A nanobody against the manganese transport regulator

The site on this bacterial manganese transport regulator posed a problem of mixed chemistry. Its helices and loops placed carboxylates and histidines among nonpolar side chains, so a binder had to cover the surface while compensating polar groups for the water they lost.

Target sequence: MTGNKEDYLKIIYELGGESKKVSNKEIAEGLGISPPSVSEMVKKLLKEGYVEYTSYQGVSLTEAGLKEAMKIRKRHLLWEVFLAEKLGYDIEDIHEEAEKLEHITSPKLEEHLDRFLNYPEFCPHGSRIRFKEEEN

Starting nanobody: QVQLVESGGGLVQAGGSLRLSCGASGTLVSSAGMGWYRQASGKQRELVASIIVSGLTKYADSVKGRFTISRDNAKNTVYLQMNSLKPEDTAVYYCKAITSNFVGPDDYWGQGTQVTVSS

All structures, and all gains, losses and ties, were computed rather than measured. Numbering runs sequentially along each chain, without an antibody scheme. Mutations were always in the binder, and the residues they contacted belong to the target.

Candidate 1. Ser100 to Phe changed a CDR3 residue that lay against His125 and hydrogen-bonded through its backbone to Ser127. Predicted affinity sank far below that of the starting design. No reliable pose emerged, though the ring may have been too bulky for this spot.

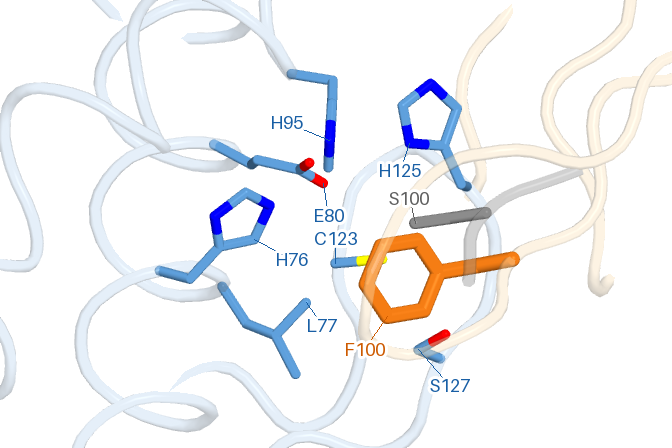
Ser100 to Phe near target His76, His125 and Ser127, with the old side chain gray, the new one orange and target residues blue. Throughout, dashed lines are the polar contacts of just the one model drawn; the text goes by what most predictions agree on, which may be fewer bonds.

Candidate 2. Leu56 to Arg replaced a CDR2 side chain resting on Glu85. Modelled binding was weaker. Despite the prospect of pairing opposite charges, the binder could not be placed with confidence, leaving the cause unclear.

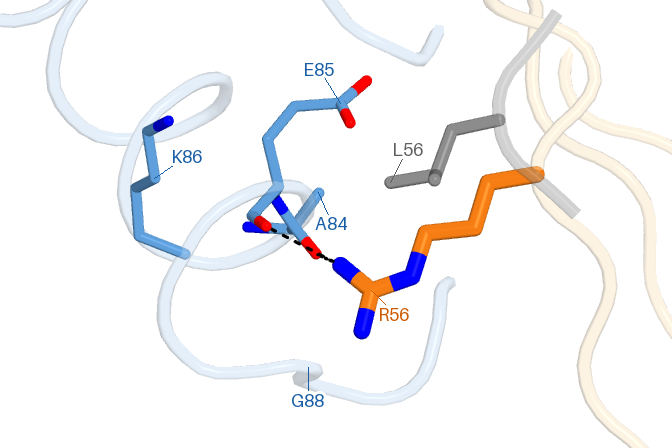
Leu56 to Arg near target Ala84, Glu85 and Lys86.

Candidate 3. Leu56 to Phe, Ser100 to Glu and Asp107 to Arg altered the Glu85 contact, the His125 and Ser127 contact, and a residue with no steady partner. The complex was predicted to form more readily, and this became the working design. Phe56 stayed on Glu85, Glu100 hydrogen-bonded to His76 and His125 despite nearby Glu80, and Arg107 formed a salt bridge with Glu92, as did binder Lys96. Better polar pairing probably helped, but no single mutation could be credited.

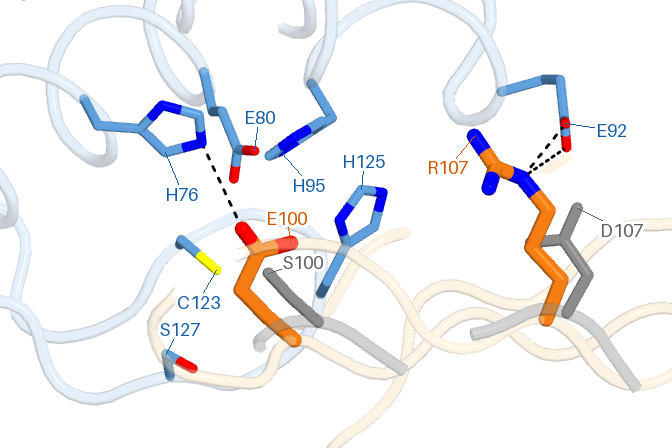
Ser100 to Glu and Asp107 to Arg with target His76, Glu80, Glu92 and His125.

Candidate 4. Gly33 to Tyr added a side chain where CDR1 shared a backbone hydrogen bond with Pro124. In the model, this binder greatly underperformed the working design. Tyr33 reached Ile91 and His125, but both it and binder Val53 lost their backbone bonds to Pro124, suggesting that glycine allowed the close approach they required.

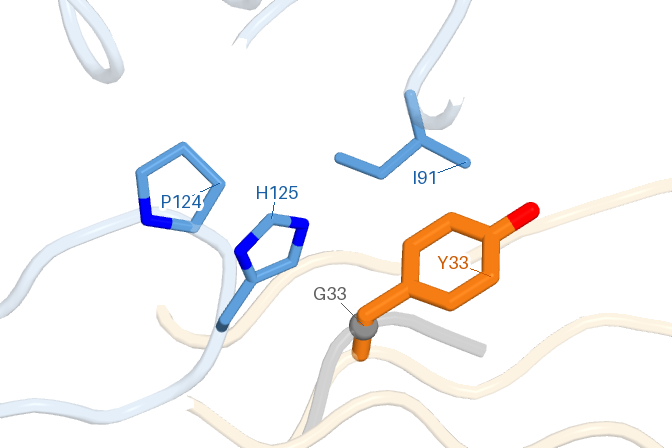
Gly33 to Tyr beside target Ile91, Pro124 and His125.

Candidate 5. Glu100 to Trp replaced the hydrogen-bond partner of His76 and His125. Computed affinity was sharply lowered. Tryptophan spread over both histidines, Leu77 and His95 but made none of the former hydrogen bonds, for which broader packing was apparently a poor substitute.

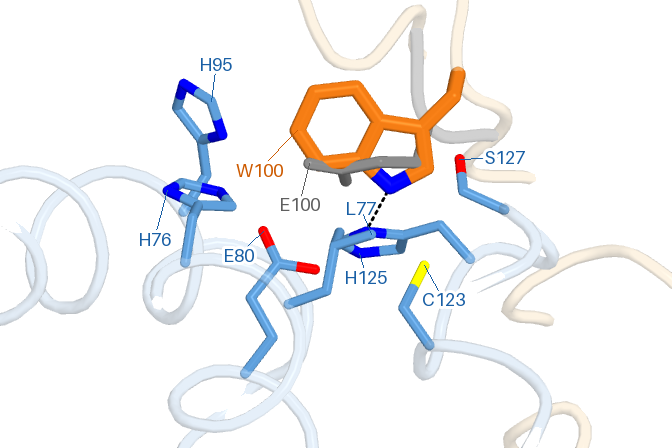
Glu100 to Trp among target His76, Leu77, His95 and His125.

Candidate 6. Gly33 to Gln and Lys96 to Tyr changed the residues bonded to the Pro124 backbone and salt-bridged to Glu92, respectively. The prediction was a large loss. No dependable pose was found; crowding at position 33 was plausible but could not be separated from removal of the lysine.

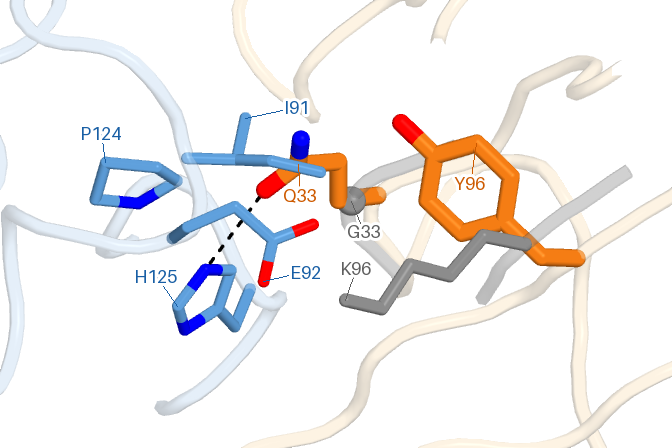
Gly33 to Gln and Lys96 to Tyr near target Glu92 and Pro124.

Candidate 7. Ser31 to Leu, Gly33 to Glu and Val103 to Ile came together. The serine had grazed His125 and Gly126, the glycine had bonded to Pro124, and the valine had touched Lys10, Ile11 and Glu14. Expected affinity fell far below the working design's. Leu31 met Phe122, Ile103 kept Ile11 and Glu14, and Glu33 bonded to His125 instead of Pro124. Losing glycine was again a likely contributor.

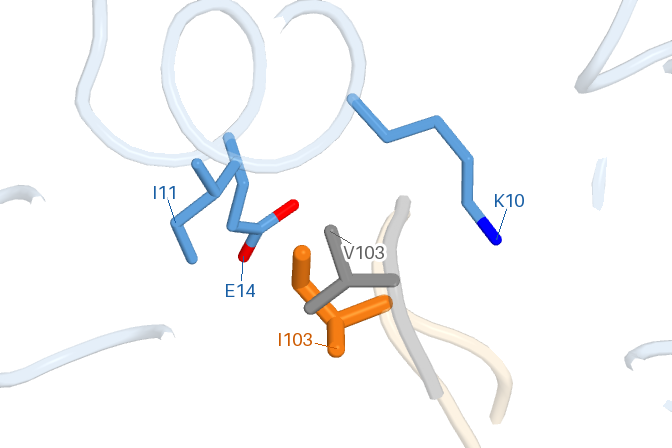
Val103 to Ile with target Lys10, Ile11 and Glu14.

Candidate 8. Ile98 to Phe and Phe102 to Tyr altered one residue lying on Ile91 and His125 and another nestled among Lys10, Tyr13, Glu14, Ala69, Met70 and Arg73. Predicted binding was about the same, and neither was kept. Phe98 added Glu92, while Tyr102 touched just Glu14 and Leu15. The contacts did not explain why this rearrangement was tolerated.

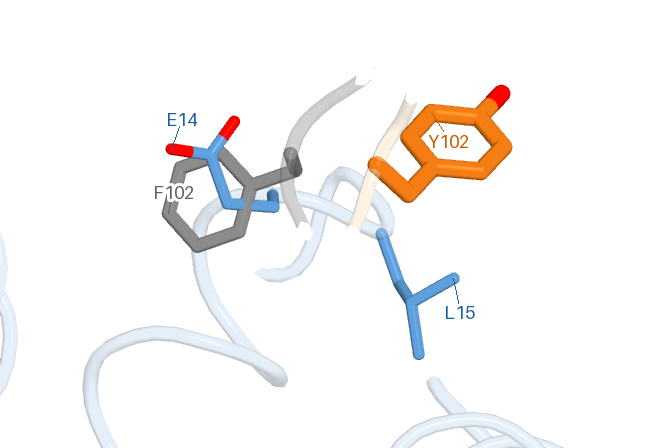
Phe102 to Tyr near target Glu14 and Leu15, with the old binder laid onto the new pose.

Candidate 9. Phe56 to Tyr, Ile98 to Tyr and Pro105 to His changed the contacts with Glu85, with Ile91 and His125, and with His95, respectively. The complex was expected to form less readily. Tyr56 remained on Glu85, Tyr98 hydrogen-bonded to Glu92, and His105 to Glu80, His95 and His125. These bonds perhaps failed to repay the cost of burying more polar groups.

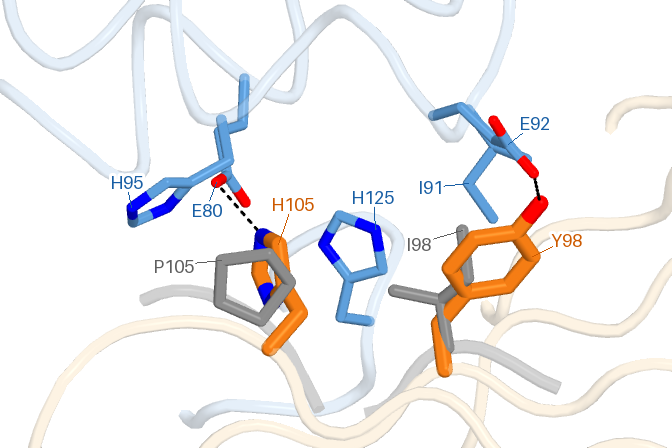
Ile98 to Tyr and Pro105 to His with target Glu80, Glu92, His95 and His125.

Candidate 10. Ile52 to Leu, Phe56 to Pro and Phe102 to Thr replaced two neighbors of Glu85, the first also touching Pro124, and the ring beside Tyr13 and Met70. This binder performed far worse than the working design in the calculation. Leu52 and Pro56 still met Glu85, but Thr102 lost Tyr13, Ala69 and Met70 while gaining His76 and Leu77. Lost aromatic packing or backbone strain from proline could have contributed.

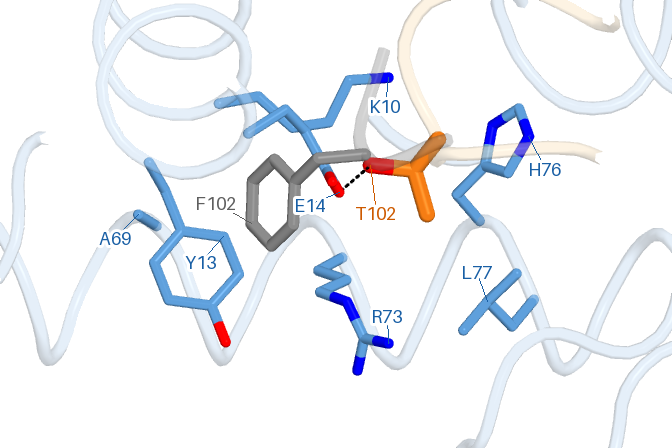
Phe102 to Thr among target Lys10, Tyr13, Glu14 and Arg73.

Candidate 11. Glu100 to Arg and Arg107 to His changed the partner of His76 and His125 and a salt bridge to Glu92. Modelled affinity was essentially neither raised nor lowered, so the working design stood. Arg100 paired with Glu80 and hydrogen-bonded to His76 and His95, whereas His107 scarcely reached Glu92. A gain at one position may have offset a loss at the other.

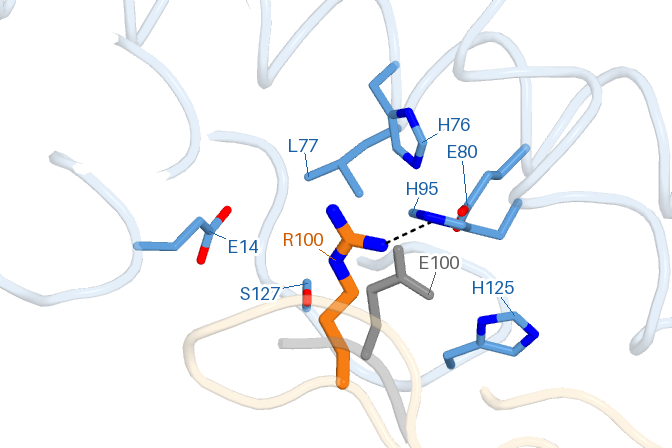
Glu100 to Arg with target His76, Glu80 and His95.

Candidate 12. Ile52 to Thr shortened a side chain touching Glu85 and Pro124. The computed result was a gain, and the mutation joined the working design. Thr52 retained only Pro124, and binder Arg107 added a hydrogen bond to the Glu92 backbone. A smaller, polar residue probably sat more comfortably near the Glu85 carboxylate.

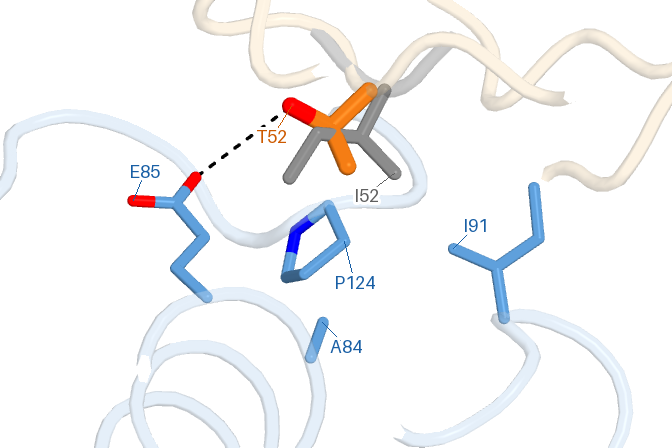
Ile52 to Thr near target Glu85 and Pro124.

Candidate 13. Val53 to Leu, Thr99 to Val and Arg107 to Gly altered packing against Phe122, Pro124 and Gly126, a glancing contact with His125, and a Glu92 salt bridge. Predicted affinity dropped far below the working design's. Leu53 kept its backbone bond to Pro124 but no longer packed against it, Val99 stayed marginal, and Gly107 had no lasting partner. The missing salt bridge was a plausible, though not isolated, cause.

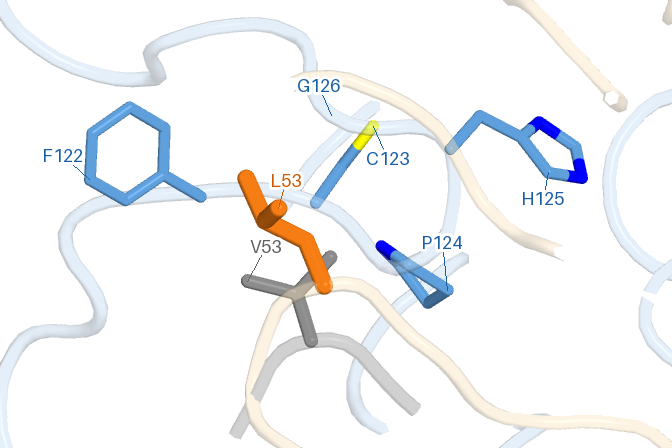
Val53 to Leu beside target Phe122, Pro124 and Gly126.

Candidate 14. Met34 to Ile changed a CDR1 residue that only brushed Ile91. Computed binding was about the same, and methionine was retained. Isoleucine was equally peripheral, which probably explained the tie.

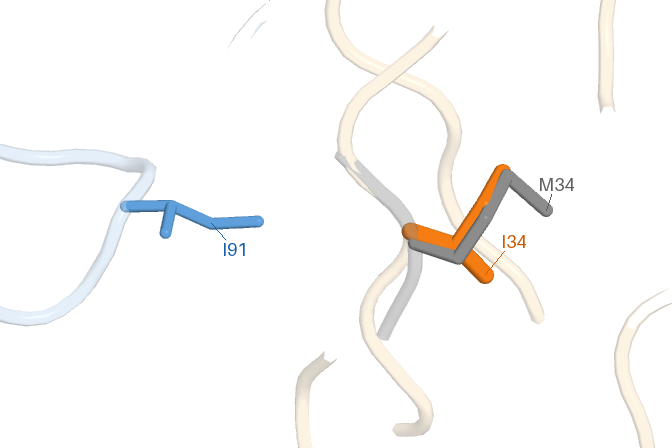
Met34 to Ile near target Ile91.

Candidate 15. Ser50 to Asp and Pro105 to Ile replaced residues resting on Ile91 and His95, respectively. The complex was predicted to form more readily, and both were carried forward. Asp50 hydrogen-bonded to the Ile91 backbone despite neighboring Asp90, Ile105 stayed on His95, and binder Lys58 regained a salt bridge with Asp90. Either the added polar bonds or the larger nonpolar side chain could have helped.

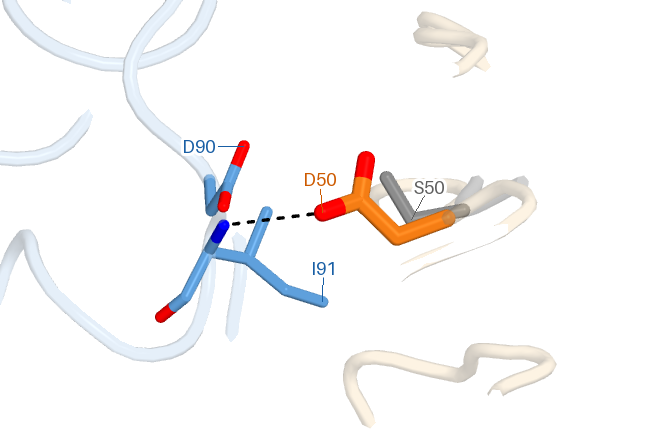
Ser50 to Asp with target Asp90 and Ile91.

Candidate 15 was the best design overall, with a confidently modelled interface and far better predicted binding than the start. It carried Ser50 to Asp, Ile52 to Thr, Leu56 to Phe, Ser100 to Glu, Pro105 to Ile and Asp107 to Arg.

Final sequence: QVQLVESGGGLVQAGGSLRLSCGASGTLVSSAGMGWYRQASGKQRELVADITVSGFTKYADSVKGRFTISRDNAKNTVYLQMNSLKPEDTAVYYCKAITENFVGIDRYWGQGTQVTVSS

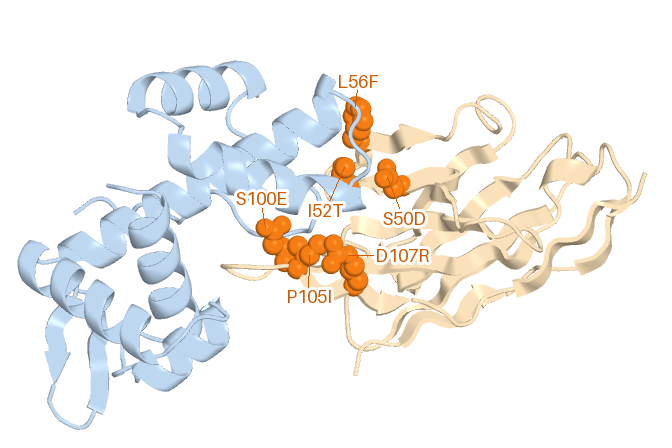
The final complex, with the target pale blue, the binder pale orange and side chains that differ from the start as orange spheres.

The predictions favored a close backbone fit to target Pro124 through binder Gly33 and Val53, with a small polar threonine at 52. Binder position 100 suited a flexible, hydrogen-bonding side chain among the target's histidines, possibly of either charge. The best design met target Asp90 and Glu92 with Lys58, Lys96 and Arg107, bonded Asp50 to the target backbone, and packed nonpolar side chains at 56, 98, 102, 103 and 105, although support for these choices came mostly from combined mutations.

The predictions disfavored bulky replacements for Gly33, aromatic rings at 100 and arginine at 56. Extra contacts alone were a poor guide, especially when they displaced existing hydrogen bonds.